Designing a minibinder for SlyA

The target is the transcriptional regulator SlyA from Solirubrobacterales.

Target sequence: MGAVATTSKVAGGHGQRPECLTSDLGWLLSNASYALAGEIAQAFGPLGISPRGFHVLEAAAFDGGHTQSELAEMVGLDKTTMVVTVDALEAAGLAERRPSETDRRARVIEVTDAGREKIAEARAVIKAVQADVLGSLPPEQAEALLETLATLVGDRLSERIQCSPPLRRRQPR

Starting binder: GKEEVVELFKEYAKEEGLSDELIEKLAPEARDYLKTMMAYNGVPDDNEDELIKIANVFITNFVAPYIHQ

All structures here are computed, as is every verdict on whether a change helps, harms or preserves binding; nothing is measured.

1. Problem: The binder changes alanine 39 to serine, tyrosine 40 to aspartate, asparagine 41 to arginine and tyrosine 66 to glutamine. Ala39 grazes the target, Tyr40 rests on target Ala37, Ile40, Ala41 and Pro51, Tyr40 and Asn41 hydrogen-bond to target Arg52, and Tyr66 meets target Ala11 and Gly12. Does predicted binding improve? Solution: No, it regresses sharply, with no reliable pose. Charge on a nonpolar patch and arginine beside arginine are plausible, unseparated causes.

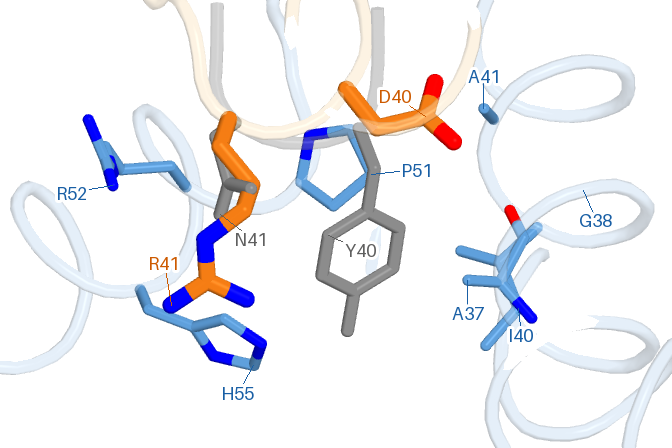
Binder tyrosine 40 to aspartate and asparagine 41 to arginine, overlaid on the starting pose near target Ala37, Ile40, Pro51 and Arg52, with old side chains gray, new ones orange and the target blue. Each close-up shows one of several predicted models, with close polar atoms joined by dashes; some don't hold up in repeat predictions, and the text doesn't count them.

2. Problem: Binder Ala39, in helix 2, brushes target Ala41, Ser50 and Pro51. Does changing alanine 39 to phenylalanine gain or lose predicted affinity? Solution: It loses affinity, and its placement becomes uncertain. There may be too little room for a ring.

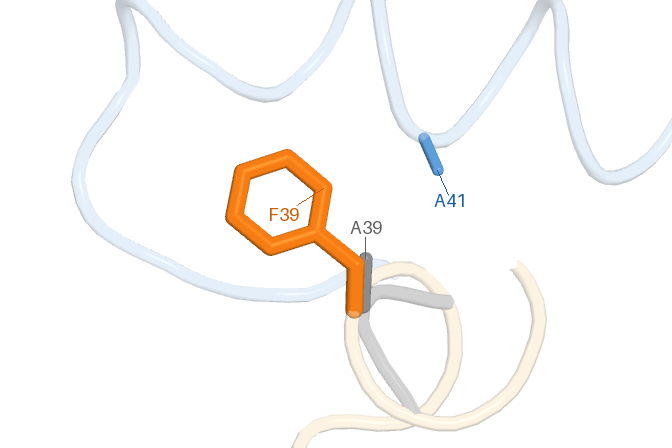
Binder alanine 39 to phenylalanine, overlaid on the starting pose beside target Ala41.

3. Problem: Binder Ala13, in helix 1, has no lasting target contact. Is the alanine 13 to leucine variant predicted to be a poorer binder? Solution: No, a better one, and it becomes the current lead. Leucine makes no steady contact either, so any benefit may come from packing within the binder.

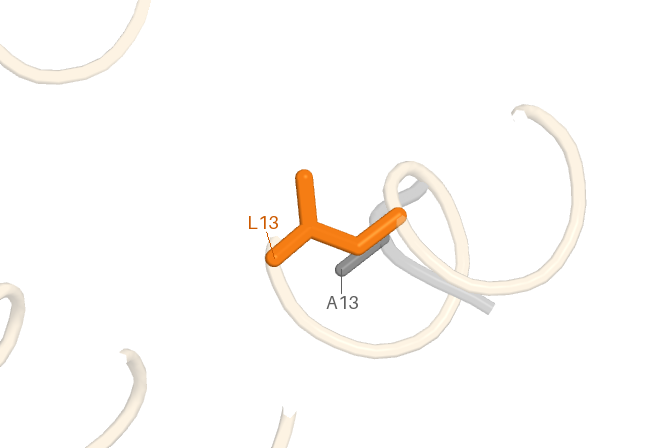
Binder alanine 13 to leucine, with no target residue close enough to draw.

4. Problem: Binder Val57, in helix 3, also lacks steady target contact. Is the prediction for valine 57 to aspartate better, worse or a tie? Solution: Better, and the change is kept. The pose shifts, but aspartate finds no stable partner, so its contacts do not explain the gain.

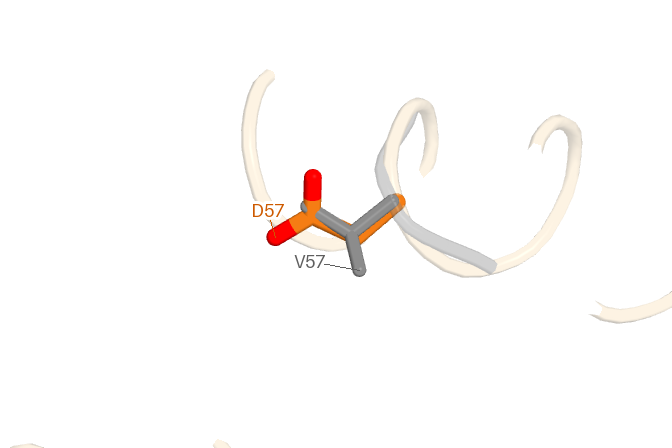
Binder valine 57 to aspartate, with no target residue in range.

5. Problem: Binder Ile52, in helix 3, lies against target Leu167 and Arg169. Does isoleucine 52 to leucine improve predicted binding? Solution: No, it is neither better nor worse, and the lead stands. Leucine touches target Arg168 and Arg169, apparently an even trade between similar side chains.

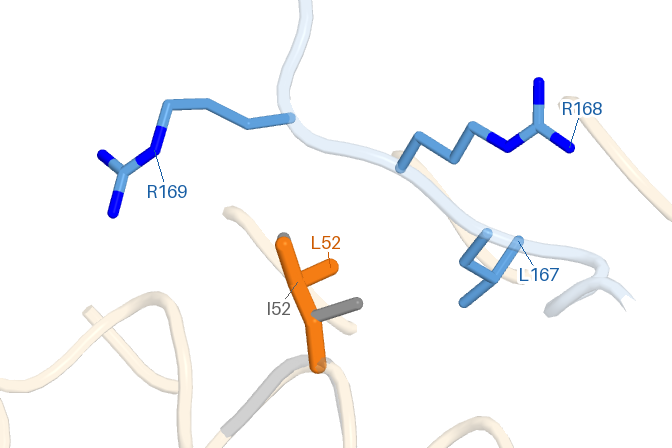
Binder isoleucine 52 to leucine, with target Leu167, Arg168 and Arg169.

6. Problem: The binder changes glutamate 29 to tyrosine, tyrosine 33 to tryptophan, glutamate 48 to aspartate and isoleucine 59 to methionine. Glu29 hydrogen-bonds to target Thr6, Tyr33 holds target Tyr34, Glu48 has no steady partner, and Ile59 covers target Pro166 and Leu167. Is predicted affinity gained or lost? Solution: Much is lost, and no convincing pose emerges. Three contacts are disturbed together, so blame cannot be assigned.

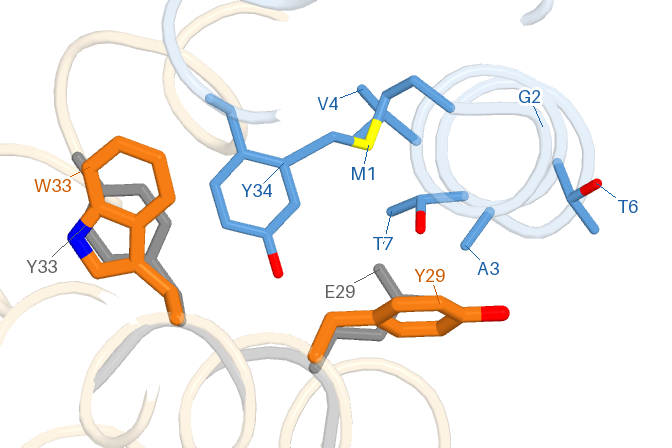
Binder glutamate 29 to tyrosine and tyrosine 33 to tryptophan, near target Val4, Thr6 and Tyr34.

7. Problem: Binder Phe62, in helix 3, sits against target Val4, Ser30, Asn31 and Tyr34. Is phenylalanine 62 to tyrosine predicted to bind more poorly? Solution: Yes, far more poorly. Tyrosine keeps the last three contacts and even hydrogen-bonds to the backbone of target Ser30 and Asn31. Crowding, or the cost of burying a hydroxyl, may outweigh those bonds.

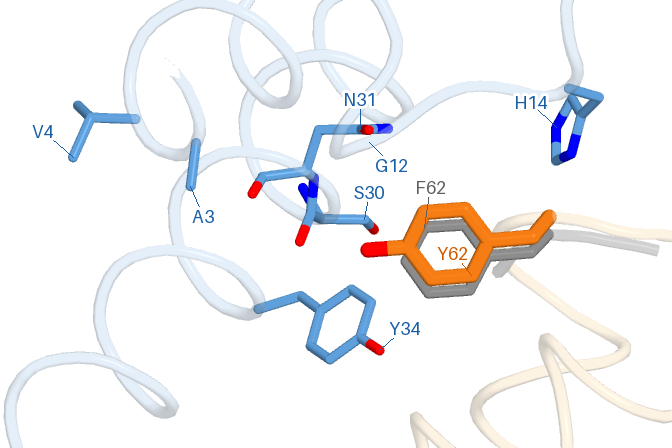
Binder phenylalanine 62 to tyrosine, with target Val4, Ser30, Asn31 and Tyr34.

8. Problem: The binder changes valine 43 to lysine, aspartate 49 to phenylalanine, glutamate 50 to aspartate and isoleucine 52 to threonine. Val43 skims target Arg52, Asp49 and Glu50 form salt bridges with target Arg169 and Arg52 respectively, and Ile52 touches target Leu167 and Arg169. Is the prediction better, worse or a tie? Solution: Much worse, with no dependable pose. Removing one acid, shortening another and shrinking a nonpolar contact could each contribute.

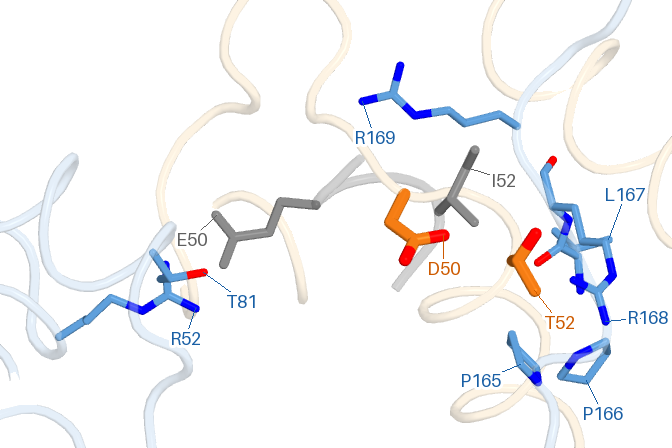
Binder isoleucine 52 to threonine and glutamate 50 to aspartate, overlaid on the lead's pose near target Arg52, Leu167 and Arg169.

9. Problem: The binder changes proline 28 to serine, asparagine 41 to tyrosine, proline 44 to lysine and valine 63 to alanine. Only Asn41 steadily engages the target, touching Arg52 and making a backbone hydrogen bond with it. Does predicted binding improve? Solution: Yes, and all four changes enter the current lead. The pose shifts, and Tyr41 lies against target Arg52 without that bond, while the others still lack contacts. Aromatic rings often pair well with arginine, but no single change can take the credit.

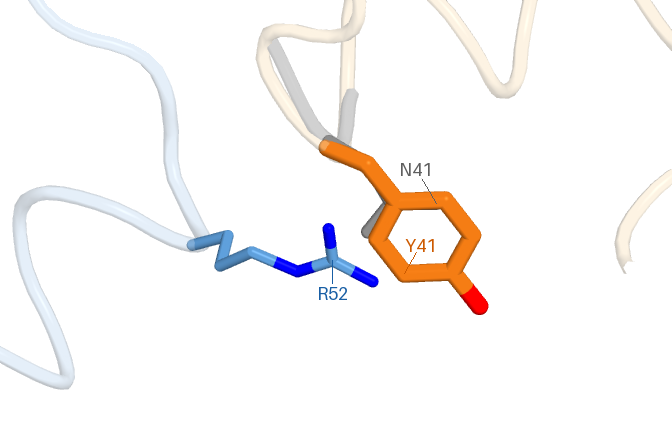
Binder asparagine 41 to tyrosine, beside target Arg52.

10. Problem: Binder Phe62 now contacts target Ser30, Asn31 and Tyr34. Does phenylalanine 62 to tryptophan gain or lose predicted affinity? Solution: It loses heavily. Tryptophan reaches the same residues but the pose moves, suggesting that this site resists anything larger than phenylalanine.

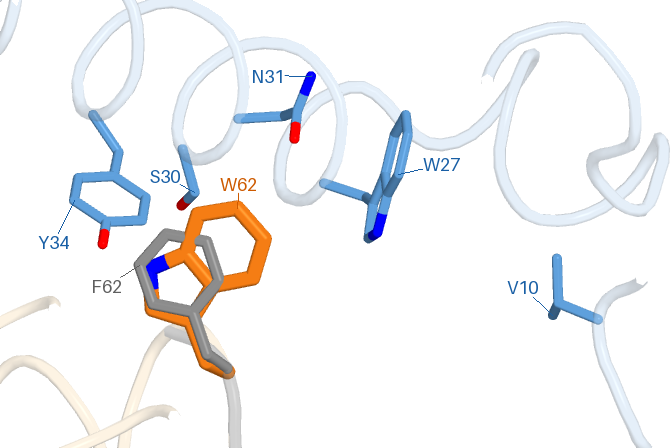
Binder phenylalanine 62 to tryptophan, with target Trp27, Ser30, Asn31 and Tyr34.

11. Problem: In the current lead, binder Ile52 spans target Leu167, Arg168 and Arg169. Is isoleucine 52 to leucine predicted to be a poorer binder here? Solution: No, an equivalent one, and isoleucine stays. Leucine keeps all three contacts, so the exact branching seems unimportant.

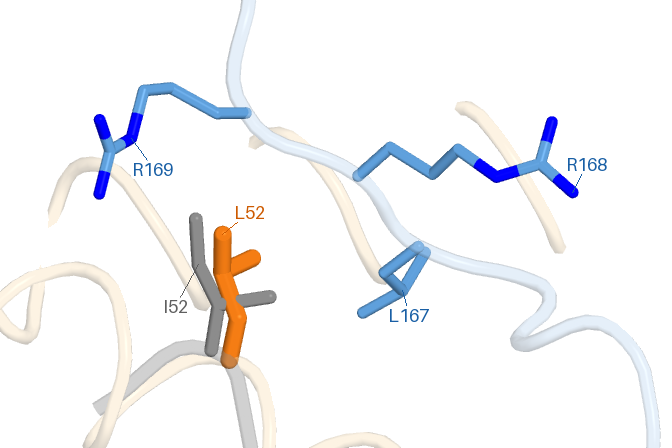
Binder isoleucine 52 to leucine, against target Leu167, Arg168 and Arg169.

12. Problem: The binder changes glutamate 11 to aspartate, glutamate 29 to valine, glutamate 50 to isoleucine and lysine 53 to glycine. Glu11, Glu50 and Lys53 form salt bridges with target Arg170, Arg52 and Asp78 respectively, while Glu29 now has no steady partner. Is the prediction better, worse or a tie? Solution: Far worse, with no trustworthy placement. Lost charge pairing probably contributes, and glycine may loosen helix 3.

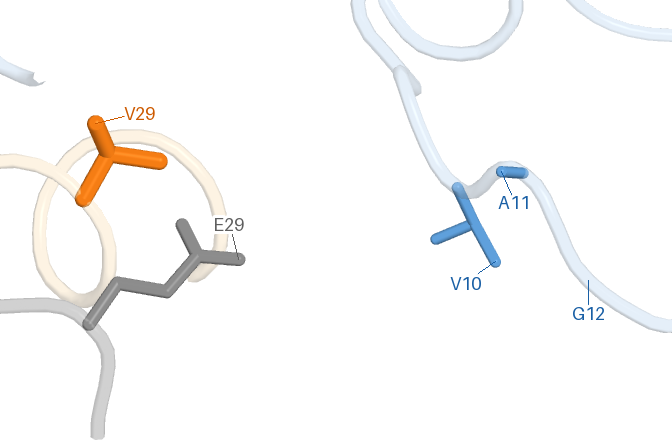
Binder glutamate 29 to valine, near target Val10, Ala11 and Gly12.

13. Problem: Binder Thr60, in helix 3, makes no persistent target contact. Does threonine 60 to isoleucine improve predicted binding? Solution: No, it is about level and is not kept. Isoleucine also stays clear of the target, which likely explains the tie.

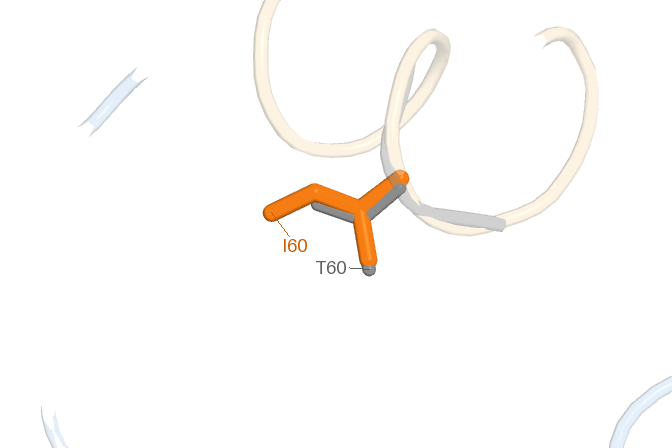
Binder threonine 60 to isoleucine, with no target residue near enough to show.

14. Problem: Binder Tyr40, in helix 2, covers target Ala37, Ile40 and Pro51, and its backbone hydrogen-bonds to that of target Arg52. Does tyrosine 40 to leucine gain or lose predicted affinity? Solution: It loses a great deal, and the pose becomes unreliable. Nonpolar character alone seems insufficient; the patch probably needs the ring's breadth.

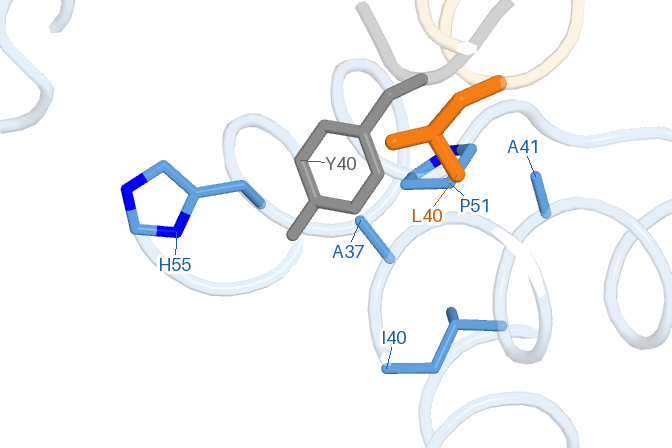
Binder tyrosine 40 to leucine, with target Ala37, Ile40, Ala41 and Pro51.

15. Problem: The binder changes phenylalanine 9 to isoleucine, glycine 42 to aspartate, alanine 55 to tryptophan and phenylalanine 62 to asparagine. Phe9 and Ala55 graze target Leu167, Gly42 grazes target Ser50, and Phe62 rests on target Ser30, Asn31 and Tyr34. Is this predicted to be a poorer binder? Solution: Yes, much poorer, with no credible pose. Polarity at 62 or bulk at 55 could be responsible, though neither is isolated.

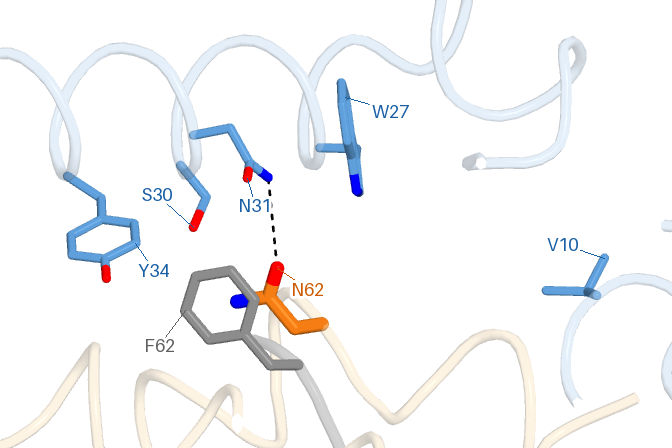
Binder phenylalanine 62 to asparagine, near target Ser30, Asn31 and Tyr34.

16. Problem: The binder changes tyrosine 33 to methionine, alanine 39 to valine, glutamate 50 to threonine and tyrosine 66 to aspartate. Tyr33 holds target Tyr34, Ala39 lightly touches the target around Pro51, Glu50 pairs with target Arg52, and Tyr66 no longer has a steady contact. Is the prediction better, worse or a tie? Solution: Far worse, and the binder cannot be placed with confidence. Losing both an aromatic contact and a salt bridge may contribute.

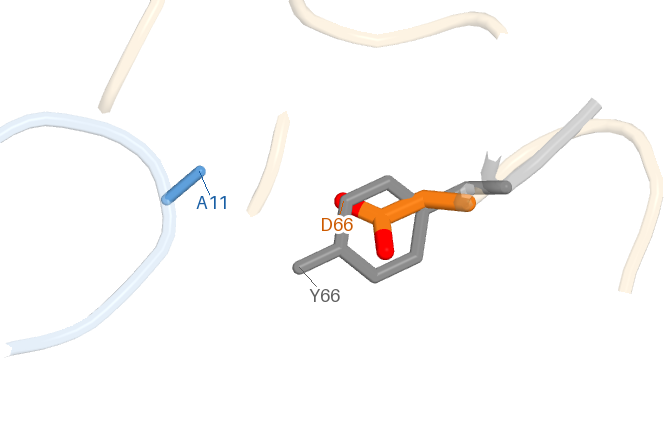
Binder tyrosine 66 to aspartate, overlaid on the lead's pose near target Ala11.

17. Problem: Binder Tyr41, in helix 2, leans on target Arg52. Does tyrosine 41 to phenylalanine improve predicted binding? Solution: No, it is a regression. Phenylalanine keeps the contact, so the hydroxyl appears to matter, although no hydrogen bond to the target accounts for it.

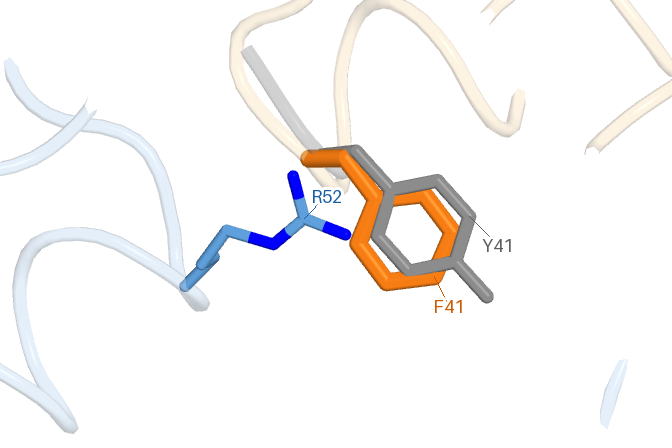
Binder tyrosine 41 to phenylalanine, beside target Arg52.

18. Problem: Binder Phe62 still meets target Ser30, Asn31 and Tyr34. Does phenylalanine 62 to leucine gain or lose predicted affinity? Solution: Neither; affinity is roughly conserved, and the lead stands. Leucine retains those contacts, and binder Asn61 gains a backbone hydrogen bond with target Ser30. A nonpolar side chain that fits seems to suffice.

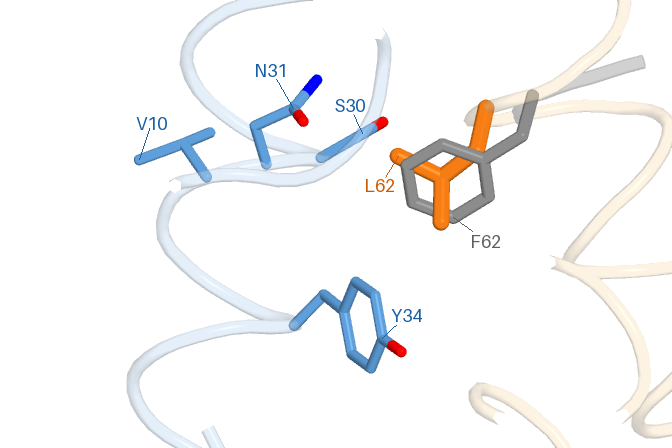
Binder phenylalanine 62 to leucine, with target Val10, Ser30, Asn31 and Tyr34.

The best design is variant 9, predicted to bind far better than the start, with a confidently modelled interface. It carries Leu13, Ser28, Tyr41, Lys44, Asp57 and Ala63, of which only Tyr41 steadily touches the target.

Final binder: GKEEVVELFKEYLKEEGLSDELIEKLASEARDYLKTMMAYYGVKDDNEDELIKIANDFITNFAAPYIHQ

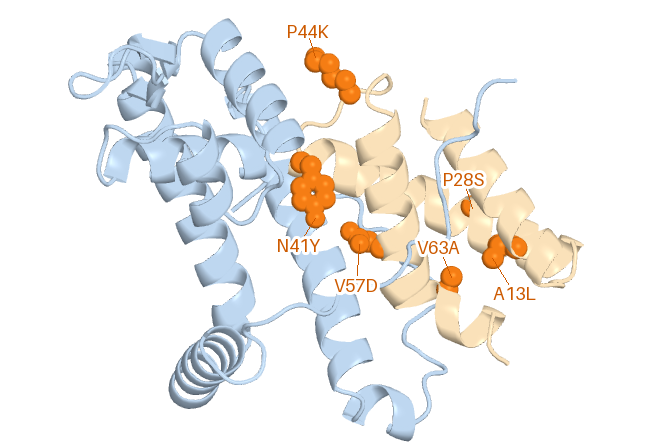
The final complex, with the target pale blue, the binder pale orange and side chains that differ from the start as orange spheres.

Against SlyA, the predictions favor tyrosine at binder position 40, over target Ala37, Ile40 and Pro51, and tyrosine over phenylalanine at 41, beside target Arg52. Position 62 suits phenylalanine or leucine, and 52 suits isoleucine or leucine. Away from the interface, Leu13 and Asp57 are each favored.

Other contacts persist in the best model but are never tested singly. Binder Tyr33 and Thr36 meet target Tyr34, binder Asn61 bonds to target Ser30, and binder Tyr12, Asn56 and Ile59 hold target Pro166 and Leu167. Binder Glu11, Asp49, Glu50 and Lys53 pair with target Arg170, Arg169, Arg52 and Asp78 respectively.

The predictions advise against phenylalanine at binder position 39, leucine at 40, tyrosine or tryptophan at 62, and combinations of changes that strip away the salt bridges.